# A helical minibinder against a DUF3243 domain-containing protein

The surface that the binder covered on its target, a DUF3243 domain-containing protein from Bacillales, was built mostly from helices, with aromatic and aliphatic side chains lying among lysines and glutamates. All structures and binding outcomes described here were computed by prediction, not measured.

The target sequence was: MEHTNGSAETNSKVENKLENMGSEKKDEILSSFEGFKDYLGGKVSLGKKMGLNEEQLANAAQKVGDYLAKKEEPRNREEKLLQELWKSGNEEEQHALSHLLVKLVG

The starting binder, 83 residues long, was: SRAFRRILRFLLEFLIAISYVLDEMLRGKYREIARRARARGEGVDPDLREEFERYMREADEERRKAMRAVEKIDEIDEAEARQ

Here is the predicted structure of the unmutated complex.
Amino acid sequence: MEHTNGSAETNSKVENKLENMGSEKKDEILSSFEGFKDYLGGKVSLGKKMGLNEEQLANAAQKVGDYLAKKEEPRNREEKLLQELWKSGNEEEQHALSHLLVKLVG
Amino acid sequence: SRAFRRILRFLLEFLIAISYVLDEMLRGKYREIARRARARGEGVDPDLREEFERYMREADEERRKAMRAVEKIDEIDEAEARQ
């Protein structure tokens, strides 16, 4: 008999439950992100059916990046990292990243 | 982790902003298609019209769902900061 009666099992079960609750909240947020990404992918597909090409879609993503880089001051390290990533590129590099973002959703 | 949640938050806000711009692009293209169809004495393809109208109709709700995920991330981060 290697199991302790109740105390260690009860603590292990409580710890498992707490970990599962954290995992469930993380899964819910990630699921919401994936759902919106998929929804945007559908819009991109519709745009292509209507004659939008990848360059036009990449231009839209680039305009969003440019807007965010101009108007928002970073409030935390993650916002600053993304802003600096965008700013560190020249126009060609920003455009290439915009194409990658279009591919991410579509 | 907090860093991962912050990255997801940024990506969500970025995608939400893209959604607004994409809606304007889709509306512009749809108007062009409709204008050309009228010049030929035709209607817009009913399947295309329904798909376009559905995406435009759903857009605000889908963005609200995405923004609720952003808010949930902020709530988790605020709760952790108070501890």

The binder's first helix supplied most of the interface, reaching from target I29, F33 and E78, past F36 and V64, to K43 and M50. Its second helix lay alongside, against target I29, F36, Y39 and L46. Each round was made from and compared with the working design, meaning the best one so far, and changes were carried forward only when they improved on it. Below, target residues are labelled as such, and all others belong to the binder.

Round 1. L48F enlarged a second-helix leucine that rested on target M50. Computed against the working design, the change was flat for binding. The ring reached target L46 as well as M50, but L26 lost its own contact with target L46, so packing may simply have been redistributed.

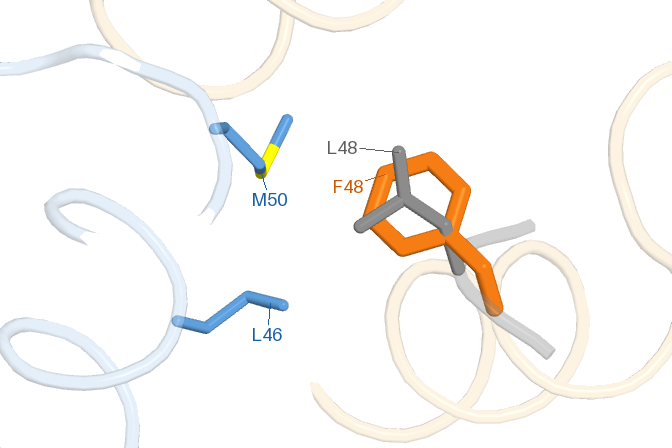
L48F is shown with the old side chain in gray, the new one in orange, and target L46 and M50 in blue. These views use one predicted model apiece and draw its polar contacts as dashes; the text goes by what most predictions agree on, which may be fewer bonds.

Round 2. L12F+L22K replaced two first-helix leucines, L12 against target F33 and L22 against target K43 and V44. The pair was predicted to render the binder far less potent at binding. F12 added target S32, while K22 lost target V44 and stayed against target K43. Putting a lysine beside another lysine in a largely nonpolar site was the likelier cause, although neither change was tested alone.

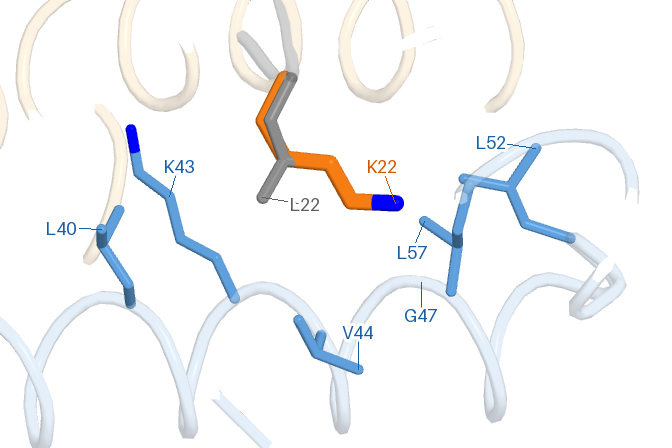
L22K is shown among target L40, K43, V44, G47, L52 and L57.

Round 3. L8I moved the branch point of a first-helix side chain that touched target I29 and F33. The prediction was that it probably left binding just as tight. The isoleucine kept only target F33, suggesting that the other contact mattered little here.

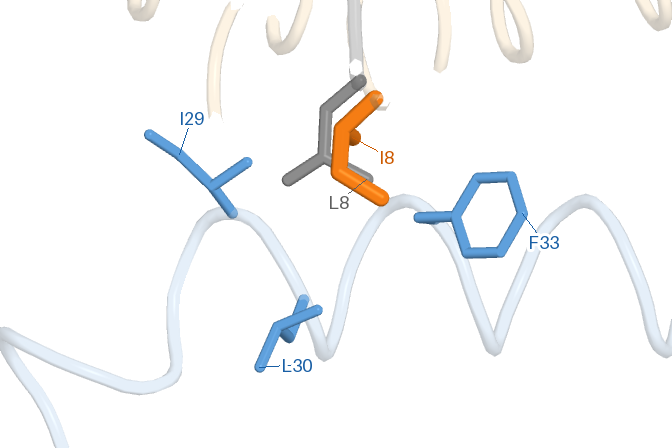
L8I is shown beside target I29, L30 and F33.

Round 4. R6H changed an arginine, early in the first helix, that lay against target N76 and E78. The computed outcome was positive for binding, and H6 entered the working design. Histidine kept both neighbors and formed a hydrogen bond to target E78, while F4 settled onto target L30. The shorter side chain may have let this end of the helix seat more closely.

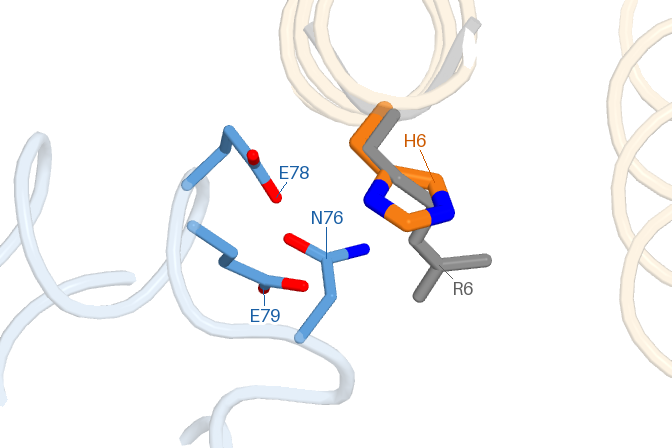
R6H is shown with target N76, E78 and E79.

Round 5. L26R put a charge on the first helix where leucine had leaned on target K43 and L46. In the model, this rendered the binder far less potent. The arginine found no stable partner, L22 came away from target K43 and V44, and S19 lost its hydrogen bond to target K43. Lost nonpolar packing, together with repulsion from that lysine, plausibly unsettled the whole patch.

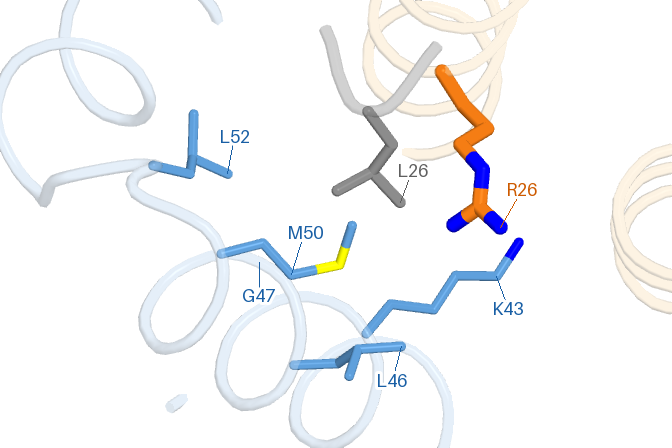
L26R is shown among target K43, L46, G47, M50 and L52.

Round 6. F4Y+L11F altered two first-helix residues, F4 on target L30 and L11 on target F33. Binding was predicted to remain about as tight. Y4 only grazed target L30, while F11 stayed against target F33. Position 11 seemed to accept a larger hydrophobic group, though opposing effects of the two changes could have cancelled.

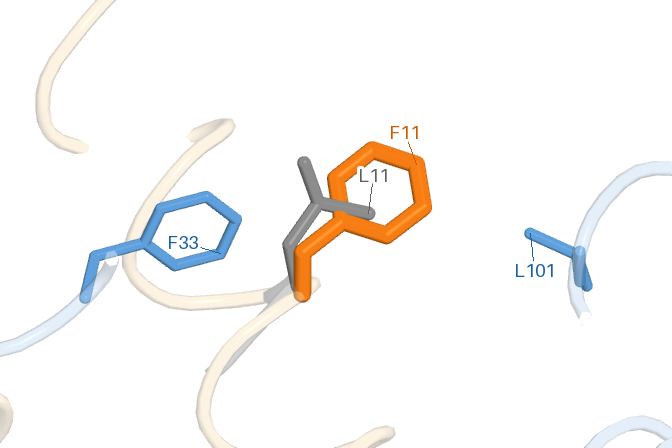
L11F is shown with target F33 and L101.

Round 7. A69I added bulk to a second-helix alanine that scarcely reached target S32. Against the working design, the computed result was flat for binding. The isoleucine met target I29 and S32, but F4 left target L30 and A59 lost its backbone hydrogen bond to target Y39, perhaps offsetting the gain.

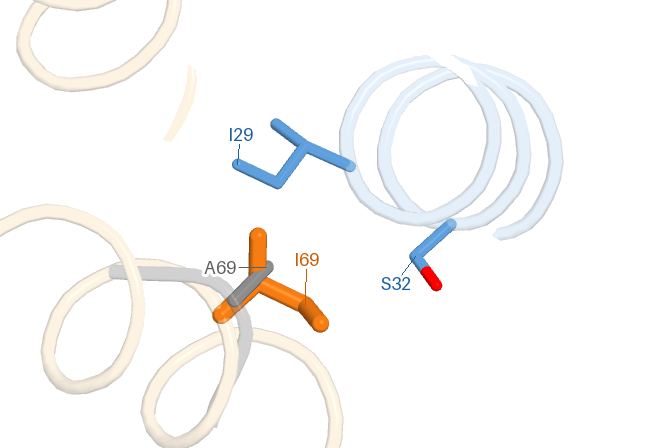
A69I is shown beside target I29 and S32.

Round 8. Y55F removed the hydroxyl from a second-helix tyrosine lying across target Y39, G42, K43 and L46. The binder was predicted to be about equally potent. Phenylalanine lost target L46 but kept the rest, including a backbone hydrogen bond to target Y39, so the ring probably did most of the work.

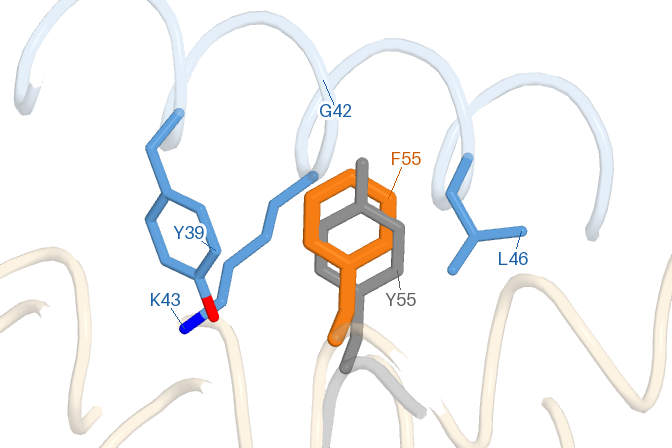
Y55F is shown against target Y39, G42, K43 and L46.

Round 9. L11K gave a positive charge to the first-helix position whose leucine touched target F33. As modelled, this probably left the binder holding the target less tightly. Lysine still reached target F33, and R9 gained a salt bridge to target E79. The cost of drawing a charged group out of water into nonpolar surroundings may have outweighed both.

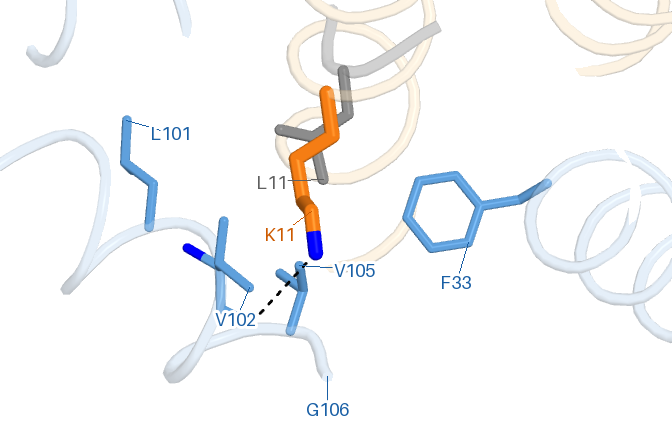
L11K is shown with target F33, L101, V102, V105 and G106.

Round 10. A59S added a hydroxyl to a second-helix alanine that shared a backbone hydrogen bond with target Y39. The computed effect on binding was neutral. Serine kept that bond and made another to target K43, while L22 slipped off target V44. A new hydrogen bond often just replaces one to water, which may have happened here.

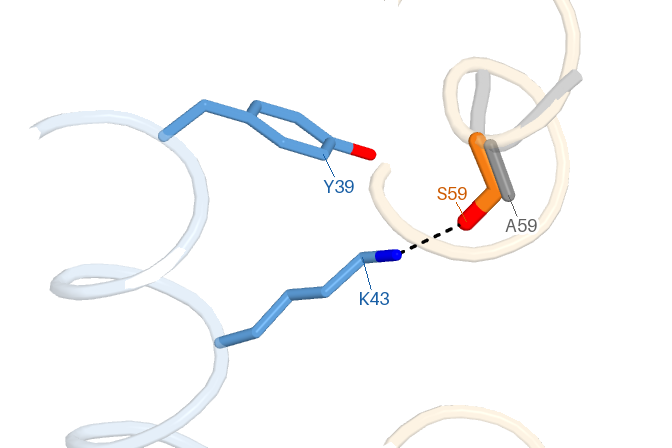
A59S is shown beside target Y39 and K43.

Round 11. E13K+K72H changed a first-helix glutamate that sat near the like charges of target E72 and E79, and a second-helix lysine paired with target E28. Together they were predicted to render the binder more potent, and both joined the working design. K13 formed a salt bridge with target E72, and R9 formed one with target E79. H72 gave up the lysine's salt bridge and rested on target I29. Turning repulsion into attraction at position 13 was an appealing explanation, but the two changes were never separated.

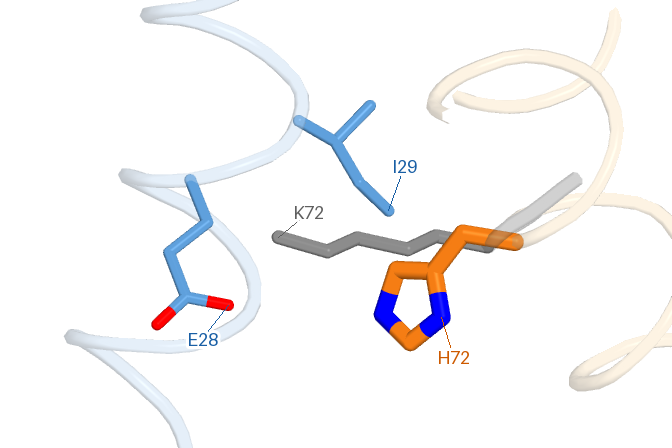
K72H is shown with target E28 and I29.

Round 12. L15V shortened a first-helix leucine nestled among target F33, F36, K37 and L40. By prediction, it probably left binding less tight. Valine lost target K37 and kept the others. It likely filled this hydrophobic site less completely, and its branching near the backbone also suits a helix less well.

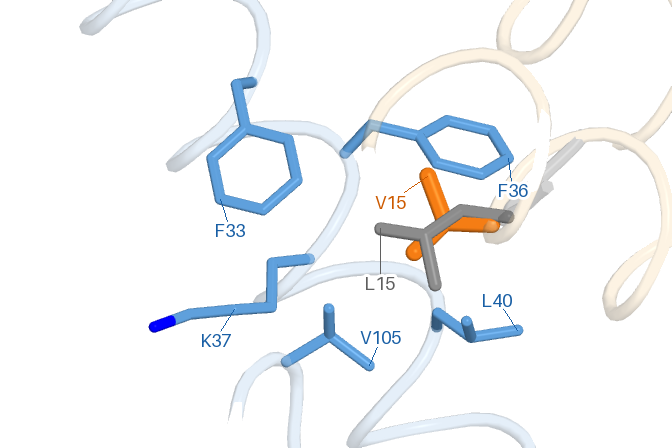
L15V is shown among target F33, F36, K37, L40 and V105.

Round 13. L11D placed an acid where leucine met target F33. Computed against the working design, it was negative for binding. Aspartate remained against the ring, so the contacts alone did not explain the loss. With both signs of charge now disfavored, poor solvation looked more likely than a specific repulsion.

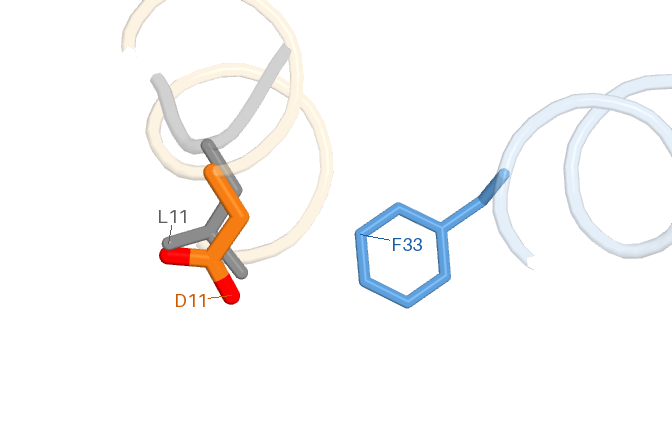
L11D is shown beside target F33.

Round 14. S19F+R63E changed one residue on each helix. Both had touched target F36, with S19 hydrogen bonded to target K43 and R63 close to that lysine's like charge. The pair was predicted to make the binder less potent. F19 lay against target F36, Y39 and L40 without the hydrogen bond, and E63 hardly reached target F36. I18 also lost target L40, and Y55 lost target L46. The new ring may have crowded its neighbors, though the glutamate could share the blame.

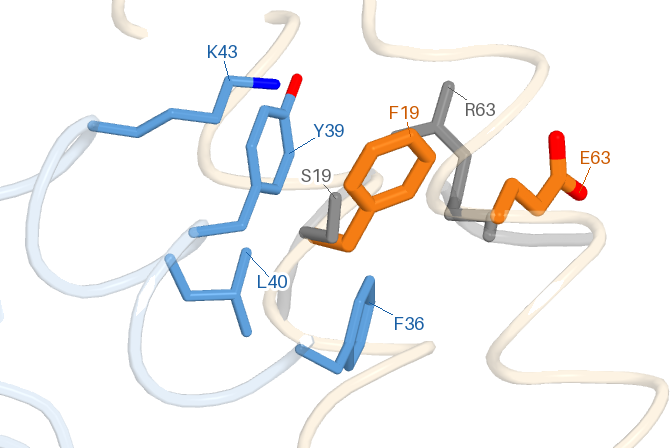
S19F+R63E is shown with target F36, Y39, L40 and K43.

Round 15. L11Q exchanged the leucine on target F33 for a polar but uncharged residue. The modelled binder probably held the target less tightly. Glutamine preserved that contact, as lysine and aspartate had. Since only phenylalanine had been tolerated as a replacement, the position appeared to need hydrophobic character, and being neutral was not enough.

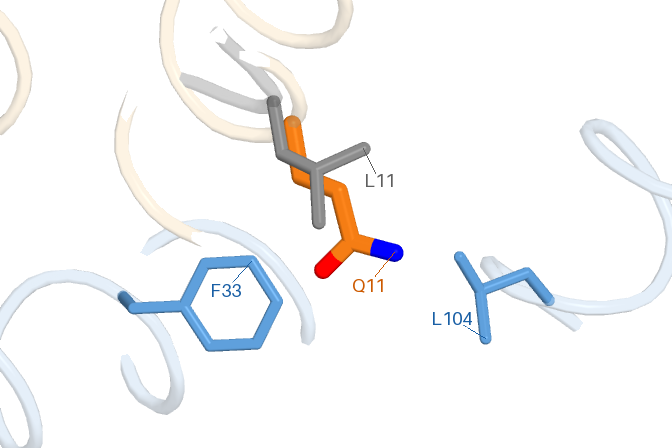
L11Q is shown beside target F33 and L104.

Round 16. I16K+S19N altered two first-helix residues on target F36, the serine also bonded to target K43. The computed outcome was flat for binding. K16 largely withdrew from target F36, whereas N19 touched target F36 and L40 and kept the hydrogen bond. A modest polar group apparently fitted at position 19, and the isoleucine's packing was either dispensable or compensated.

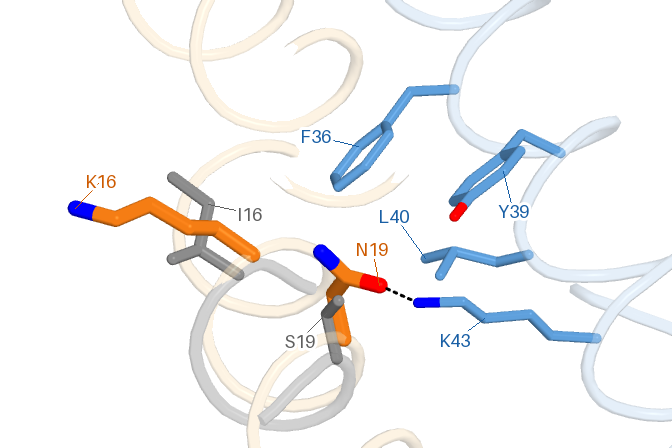
I16K+S19N is shown with target F36, Y39, L40 and K43.

Round 17. I18F put a ring on the first helix where isoleucine touched target L40, A61 and V64. It was predicted to render the binder more potent, and F18 was carried into the working design. The ring lay over target A60, A61 and V64, where the small alanines probably left room for broader packing. S19 shifted from target F36 to L40 and lost its hydrogen bond to target K43, which suggested that this bond was not essential.

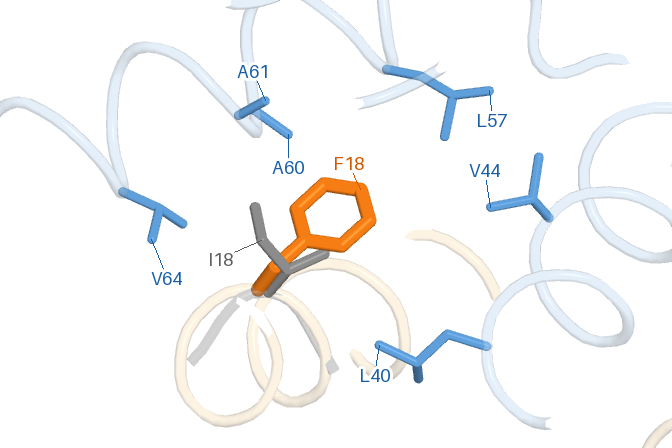
I18F is shown among target L40, V44, L57, A60, A61 and V64.

Round 18. F10H substituted a smaller, more polar ring for a first-helix phenylalanine on target E79 and L82. Predicted binding probably stayed just as tight. Histidine kept both contacts, and a site that was part acidic and part nonpolar may have suited either ring.

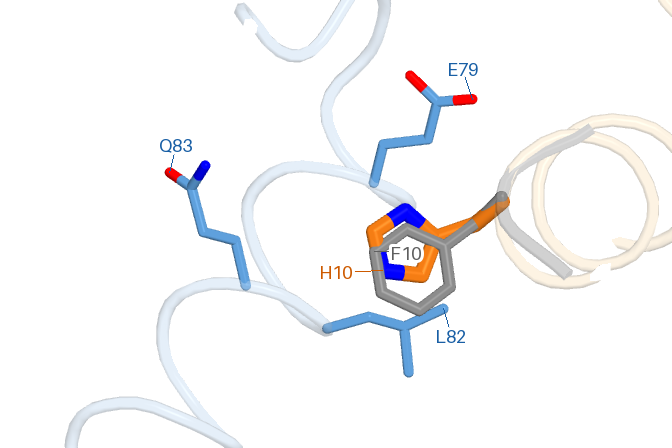
F10H is shown with target E79, L82 and Q83.

Round 19. L48Y replaced the second-helix leucine on target M50 with tyrosine. Computed against the working design, it made no clear difference to binding. Tyrosine lay against target K49 instead, and L26 again lost target L46. As with phenylalanine, extra bulk here seemed to rearrange contacts without a net benefit.

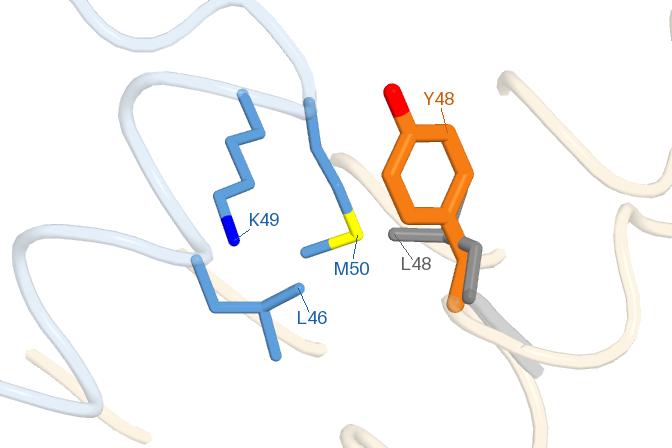
L48Y is shown beside target L46, K49 and M50.

The best design overall carried R6H+E13K+I18F+K72H. It ranked far above the start in predicted binding, and its interface was modelled with confidence.

Its sequence was: SRAFRHILRFLLKFLIAFSYVLDEMLRGKYREIARRARARGEGVDPDLREEFERYMREADEERRKAMRAVEHIDEIDEAEARQ

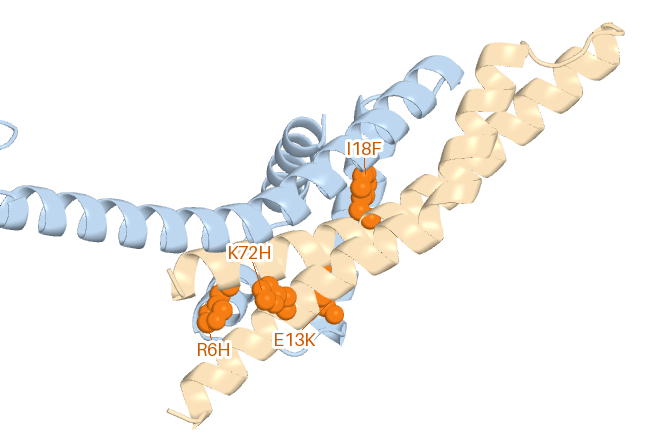
The whole final complex is shown with the target in pale blue, the binder in pale orange, and the side chains that differ from the start as orange spheres.

Taken together, the predictions favored a continuous hydrophobic face on the binder's first helix. That meant leucine or phenylalanine at position 11 against target F33, leucine rather than valine at 15 among target F33, F36 and L40, and phenylalanine at 18 over target A60, A61 and V64. Leucines at 22 and 26 were favored beside target K43, although the evidence for 22 came from a paired change. F14, M25 and the salt bridge from D23 to target K43 also belonged to this interface but were never varied. On the second helix, either tyrosine or phenylalanine served at position 55 against target Y39.

Near the target's acidic E72, E78 and E79, the predictions favored a compact hydrogen-bonding histidine at position 6, and lysine at 13 when accompanied by histidine at 72 on the other helix. Positions 8, 10, 48, 59 and 69 tolerated the replacements tried without gaining from them, even where contacts were added. The things to avoid, by these predictions, were polar or charged groups at 11, a shorter side chain at 15, the combination of a bulky ring at 19 with glutamate at 63, and above all positive charge in place of the leucines beside target K43.